User: The target is a DUF961 family protein from Carnobacterium.

Target sequence: MSLTKLVLKENELGKVMFNKYVRTISNYVGRKAIPVNEVYDVSTQNHGNIEVLVPSTAGKKAFPEGTLIKLENVAVEPRAGRINRDGSVTAYLDFAVFADDLKMEGK

Starting minibinder: QHYYYSMRILKMVAKLAERHFELAKKIGEEEAMKIGKKEIDKIAKKHGLAKEVVKDFYELLAMVLRLQ

All structures and effects on binding here are computed, not measured.

The binder's Tyr4 sits in a loop against the target's Leu8 and Lys9. Would Y4K be a gain or a loss for binding?

Expert: A predicted gain, and this variant becomes the reference. Lys4 keeps both contacts and adds the target's Val7, which the binder's Tyr5 stops leaning on. A flexible chain may follow this target loop more easily than a ring.

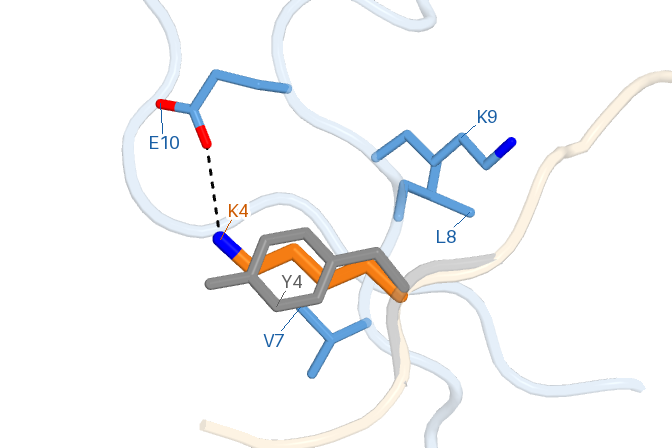
Y4K beside target Val7, Leu8 and Lys9, with the old side chain gray, the new one orange and the target's residues blue. Only one of the repeated predictions is pictured each time, with dashes for its possible hydrogen bonds; the text goes by what most predictions agree on, which may be fewer bonds.

User: Leu60, in the binder's third helix, touches the target's Leu6. Would L60S make the binder better?

Expert: Probably not; it looks far worse in the prediction. Ser60 only grazes the target's Leu3, and the binder's Leu10 loses target Phe95. Serine is likely too small and polar for this hydrophobic patch.

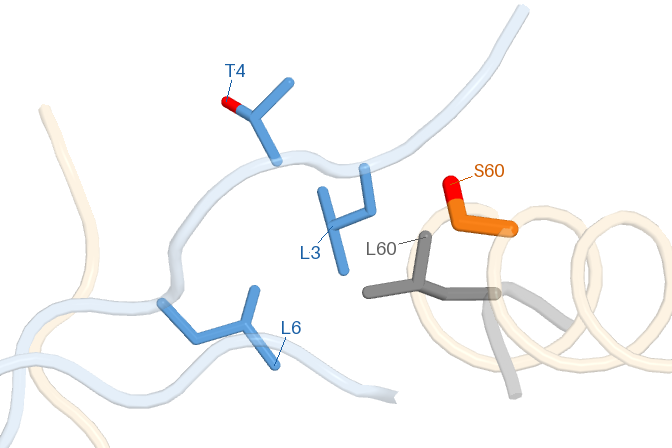
L60S with target Leu3, Thr4 and Leu6.

User: Leu65, in the same helix, rests on the target's Ala91, Tyr92 and Leu93. Would L65I change binding relative to the reference?

Expert: Yes, it is predicted to weaken it. Of those partners Ile65 keeps only Leu93, though its backbone gains a hydrogen bond to target Arg82. Branching close to the backbone may cost it leucine's reach along the strand.

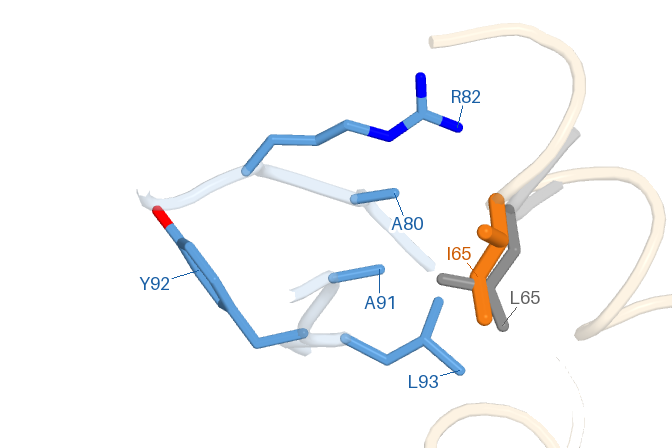
L65I with target Arg82, Ala91, Tyr92 and Leu93.

User: Would L60E, replacing the binder leucine that meets target Leu6, be a gain or a loss?

Expert: A computed loss. Glu60 merely brushes the target's Thr4, and the binder's Lys4 and Met7 both let go of target Leu8. A carboxylate is probably a poor match for a nonpolar surface.

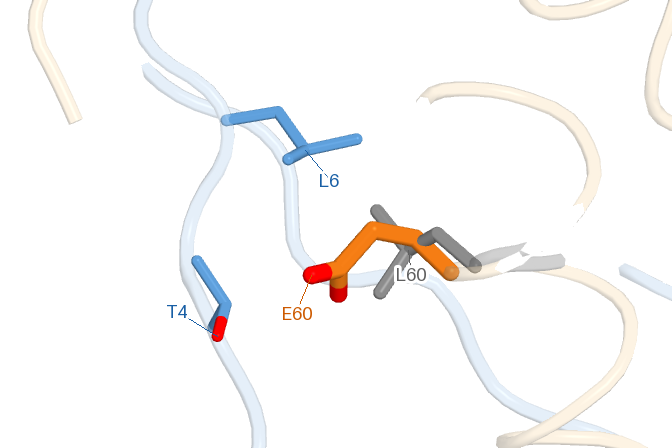
L60E with target Thr4 and Leu6.

User: Leu10, in the binder's first helix, contacts the target's Leu6 and Phe95. Would L10K improve the binder?

Expert: Probably not; it is predicted to be far worse. No reliable bound arrangement emerges, so there are no new contacts to describe. Burying a charge among hydrophobic side chains is the likely problem.

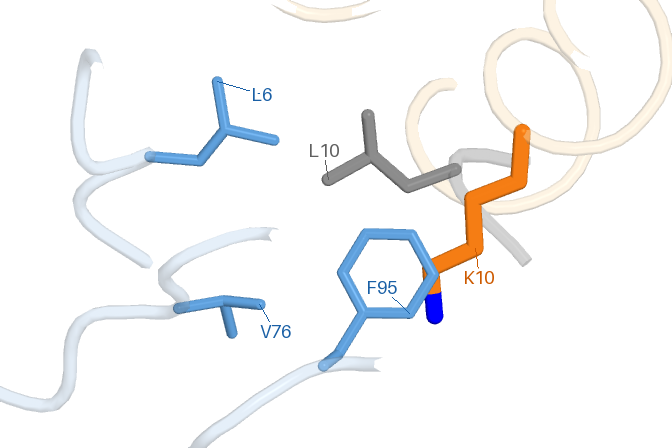
L10K with target Leu6, Val76 and Phe95.

User: Would L10F, at that same contact with target Leu6 and Phe95, leave the design binding any differently?

Expert: No, essentially no differently in the prediction, so the reference stands. Phe10 keeps both partners and adds the target's Pro78. The binder shifts, with its Phe21 gaining target Val89 and Thr90 while its Leu60 loses target Leu6. The site seems to accept a larger hydrophobic group, with gains and losses cancelling.

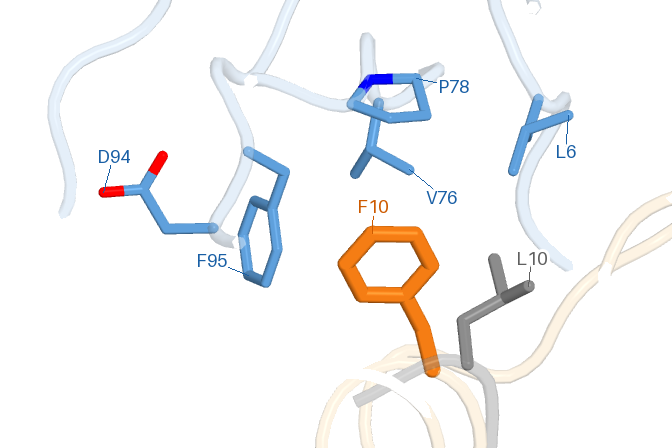
L10F with target Leu6, Pro78 and Phe95.

User: The binder's Ala14, in the first helix, touches target Leu93 and Phe95, and its Val64, in the third, touches target Pro78, Arg79, Ala80 and Leu93. Would A14E with V64M be a gain or a loss?

Expert: A predicted loss. The binder moves, Glu14 retains only Leu93, and Met64 lies against Ala91, Tyr92 and Leu93. Both side chains are longer and may crowd the interface, but their effects cannot be separated.

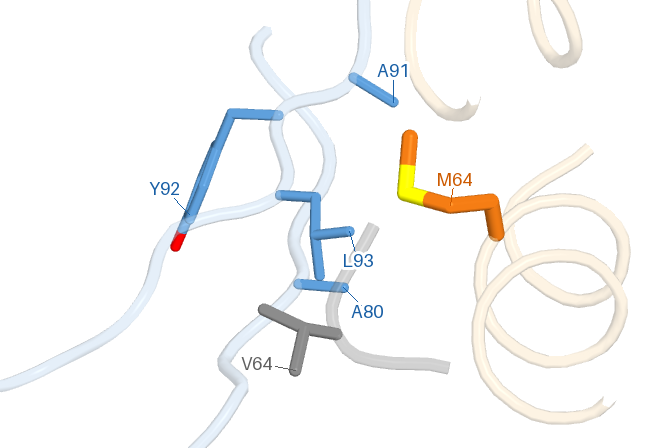
V64M with target Ala80, Ala91, Tyr92 and Leu93, the old binder laid onto the new pose.

User: Leu61, in the binder's third helix, meets the target's Pro78, Leu93 and Phe95. Would L61M make the binder better?

Expert: Probably not; the modelled result is worse. Met61 keeps Leu93 and Phe95 but loses Pro78, and the binder's Lys11 comes away from target His47 and Phe95. Methionine is also hydrophobic, so leucine's branched shape probably matters.

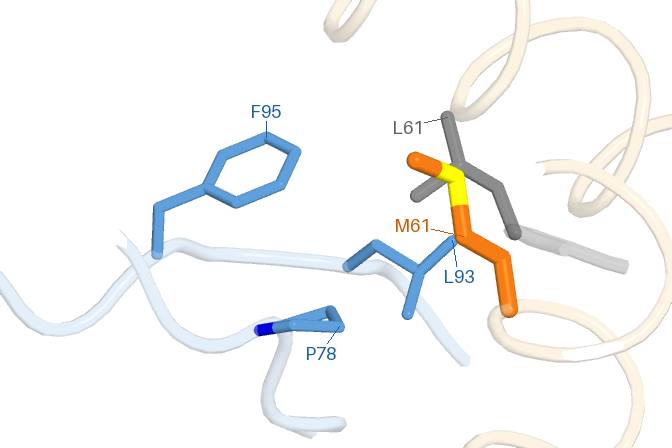
L61M with target Pro78, Leu93 and Phe95.

User: Arg8, in the binder's first helix, has a backbone hydrogen bond to the target's Glu12. Would R8N alter binding?

Expert: Yes, weaker binding is expected. Asn8 only skims the target's Glu12 and His47, and the hydrogen bond goes. Since that bond involved the backbone, the effect may be indirect, through the helix's position or the loss of positive charge near Glu12.

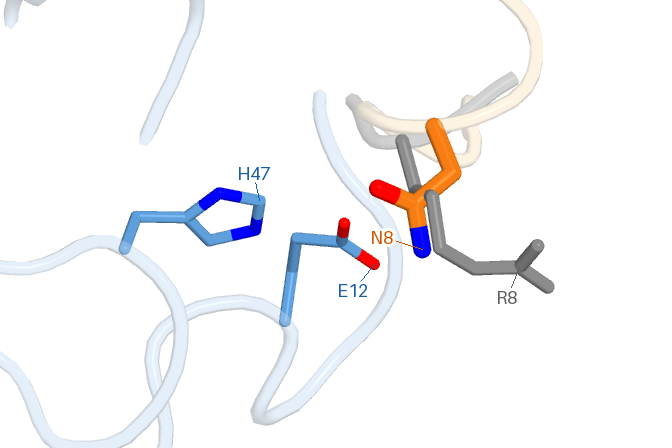
R8N with target Glu12 and His47.

User: Farther along that helix, Glu22 hydrogen-bonds to the backbone of the target's Ala91. Is E22W a gain or a loss?

Expert: A loss, as computed. Trp22 drops the bond and makes only glancing contact with target Thr90. The bulky ring apparently finds no pocket to make up for it.

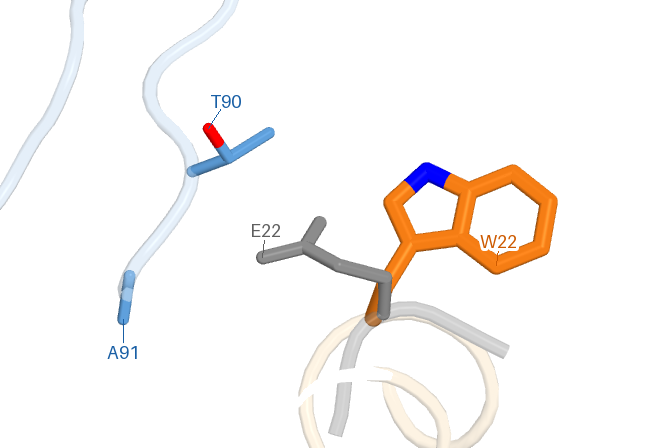
E22W with target Thr90 and Ala91.

User: Would L60H, putting a ring where the binder's leucine touches target Leu6, improve the design?

Expert: Probably not; it is predicted to be worse. His60 settles against the target's Thr4 instead, and binder residues 8 and 11 lose their hydrogen bonds to the target. Like serine and glutamate, histidine may be too polar here.

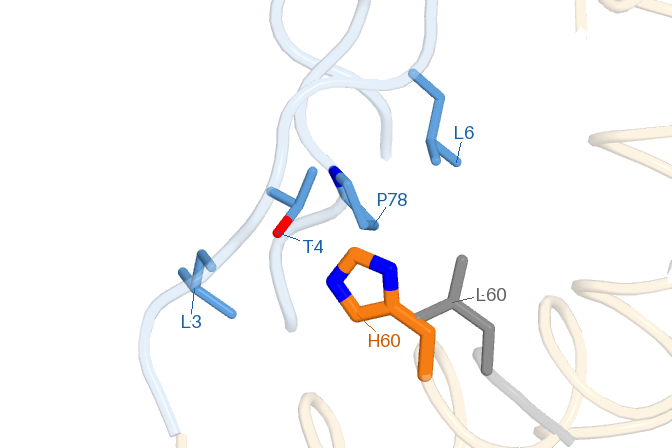
L60H with target Leu3, Thr4 and Leu6.

User: Lys11, in the binder's first helix, hydrogen-bonds to target His47 and lies against target Phe95. Would K11Y make any difference to binding?

Expert: Yes, it is predicted to bind much more strongly, and it becomes the reference. Tyr11 loses the hydrogen bond and hardly reaches Phe95, so its own contacts don't explain the gain. Elsewhere, the binder's Phe21 picks up target Val89 and Thr90, and its Lys25 bonds to the Val89 backbone, but those contacts also appeared with L10F without a net benefit. Removing a charge beside the hydrophobic patch may be what helps.

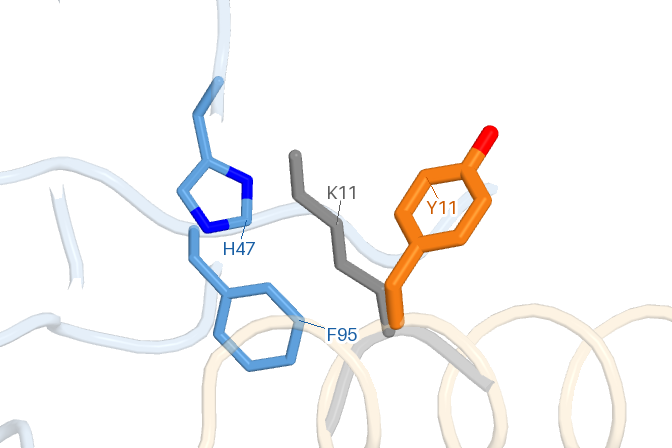
K11Y with target His47 and Phe95.

User: Nearby, the binder's Met7 touches target Glu12 and His47, with a backbone hydrogen bond to Glu12, while its Tyr11 just brushes Phe95. Would M7F with Y11L be a gain or a loss?

Expert: A predicted gain, making this variant the reference. Phe7 keeps the backbone bond and nestles among the target's Leu8, Leu13, His47, Val76 and Phe95, while Leu11 makes firmer contact with Phe95. Together they seem to fill this largely hydrophobic pocket better, though neither can be credited alone.

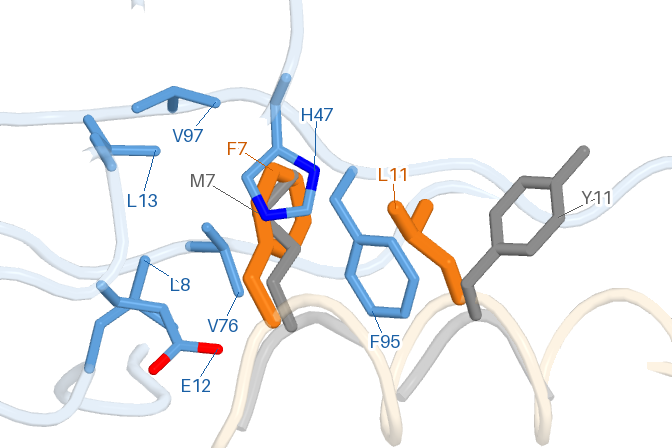
M7F and Y11L with target Leu8, Leu13, His47, Val76 and Phe95.

User: Glu59, in the binder's third helix, lies against the target's Met1 and Leu3. Would E59L make the binder better?

Expert: Probably not; the prediction is far worse. Leu59 has no lasting contact with the target, and the binder's Asp56 also loses Leu3. The contacts don't reveal why leucine fares so poorly beside nonpolar partners, but hydrophobicity alone evidently does not secure a fit.

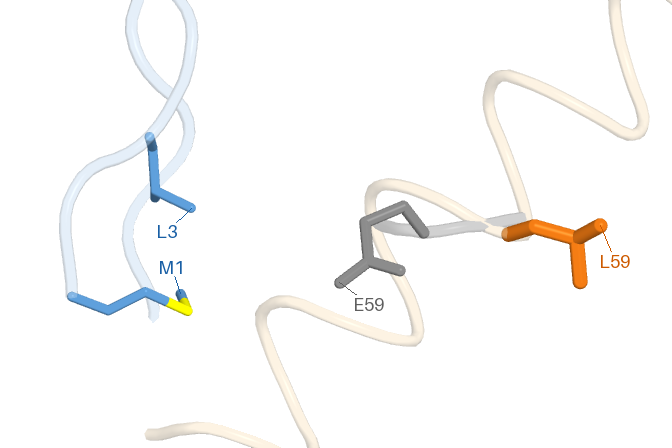
E59L with target Met1 and Leu3.

User: The binder's Lys4 runs along target Val7, Leu8 and Lys9, and its Phe21, in the first helix, covers target Val89, Thr90 and Ala91. Would K4Y with F21Y change binding?

Expert: Yes, it is expected to be much weaker. Tyr4 keeps the same partners, while Tyr21 holds only Ala91. Tyrosine was already the poorer choice at position 4, and the added hydroxyl at 21 may disturb the fit on the strand, but each one's share is unknown.

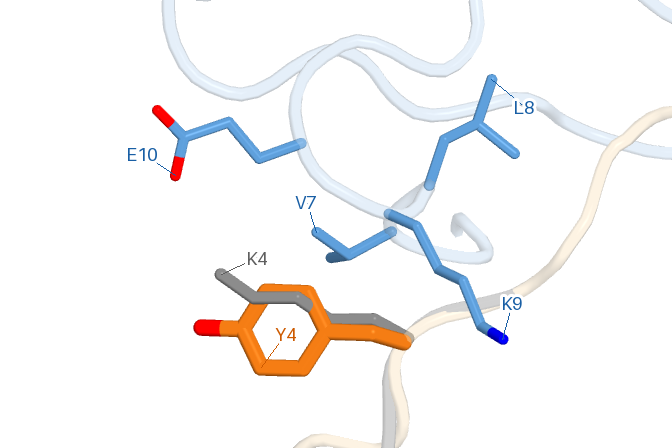
K4Y with target Val7, Leu8 and Lys9.

User: In the current reference, the binder's Leu60 touches target Leu3, Pro78 and Leu93. Would L60K be a gain or a loss?

Expert: A large predicted loss. Lys60 trades those partners for the target's Leu6, and the binder's Phe21 slips off target Val89 and Thr90. Small, acidic, aromatic polar and basic replacements all fare worse, which suggests that this position needs a nonpolar side chain.

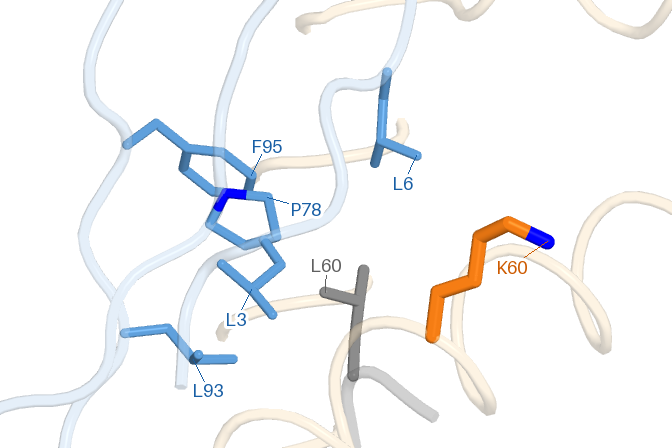
L60K with target Leu3, Leu6, Pro78 and Leu93.

User: The binder's Leu10 contacts target Leu6 and Phe95, and its Glu18, on the same helix, touches target Tyr92 and hydrogen-bonds to the Leu93 backbone. Would L10I with E18D improve the binder?

Expert: Probably not; it is computed to be far worse. Ile10 keeps its partners and adds target Val76, whereas Asp18 makes no stable contact. Aspartate is plausibly too short to reach the strand, although a cost from isoleucine cannot be excluded.

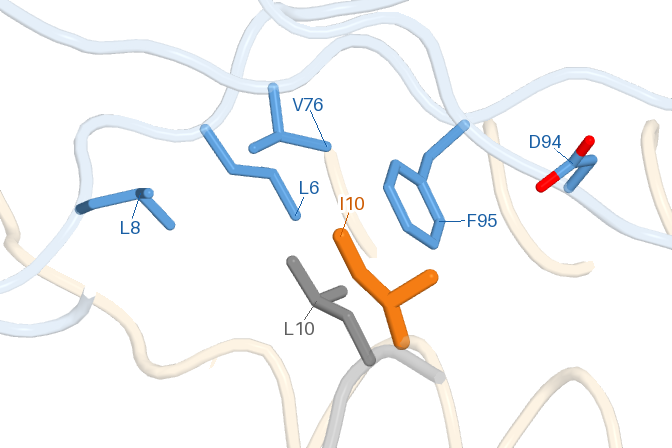
L10I with target Leu6, Val76 and Phe95.

User: The binder's Phe7 sits among target Leu8, Leu13, His47, Val76 and Phe95, while its Lys37, in the second helix, makes no regular target contact. Would F7M with K37E leave binding any different?

Expert: Yes, much weaker in the prediction. Met7 keeps most of the pocket and the backbone bond to target Glu12 but loses Leu13, and Glu37 stays off the interface. Losing the ring is a plausible cause, though the charge reversal could also affect the binder's fold or electrostatics.

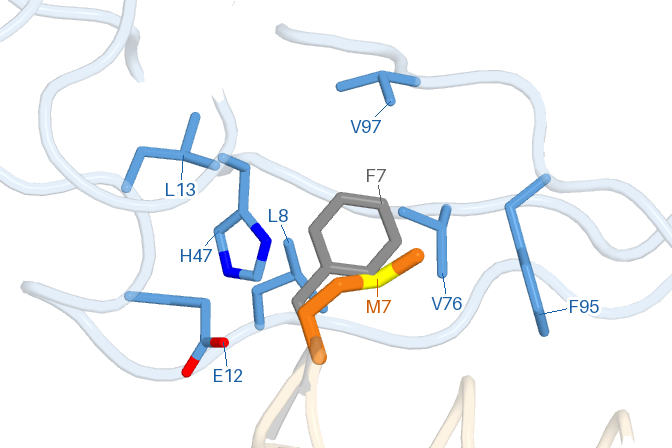
F7M with target Leu8, Leu13, His47, Val76 and Phe95.

User: Which design comes out best overall, and what does this target want from a binder?

Expert: The best carries Y4K, M7F and K11L, the last reached by way of tyrosine. It is predicted to bind far better than the start, with a confidently modelled interface.

Final sequence: QHYKYSFRILLMVAKLAERHFELAKKIGEEEAMKIGKKEIDKIAKKHGLAKEVVKDFYELLAMVLRLQ

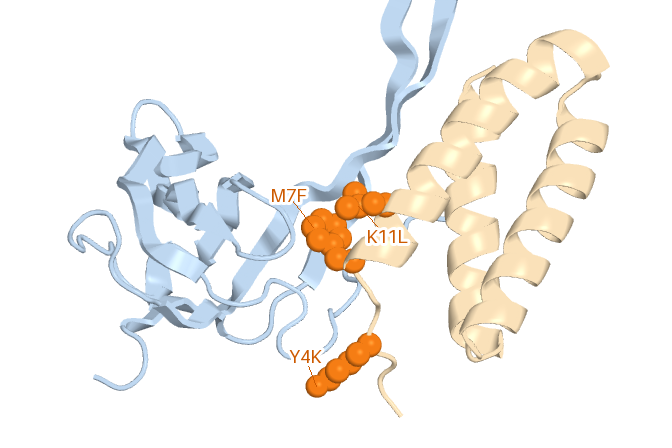
The whole final complex, with the target pale blue, the binder pale orange and side chains that differ from the start as orange spheres.

The predictions favor a hydrophobic center on the target's Leu6, Pro78, Leu93 and Phe95. On the binder's first helix, that means leucine or phenylalanine at 10 and an uncharged residue such as leucine at 11. Phe7 in the adjoining pocket and a small Ala14 also look suitable, though their evidence comes from paired substitutions. On the third helix, Leu60 covers target Leu3, Pro78 and Leu93, with Val64 alongside, and leucine is preferred at 61 and 65 over similar side chains.

Around that center, the predictions favor Lys4 along the target's Val7 to Lys9, where the binder's Tyr5 makes backbone hydrogen bonds. At the target's Val89 to Leu93 strand, they support keeping binder Phe21, Lys25 and a glutamate at 18 long enough to reach the backbone. Glu59 is best left beside the target's N-terminus.

They argue against lysine at binder position 10, polar or charged residues at 60, asparagine at 8, and hydrophobic replacements for the glutamates at 22 and 59.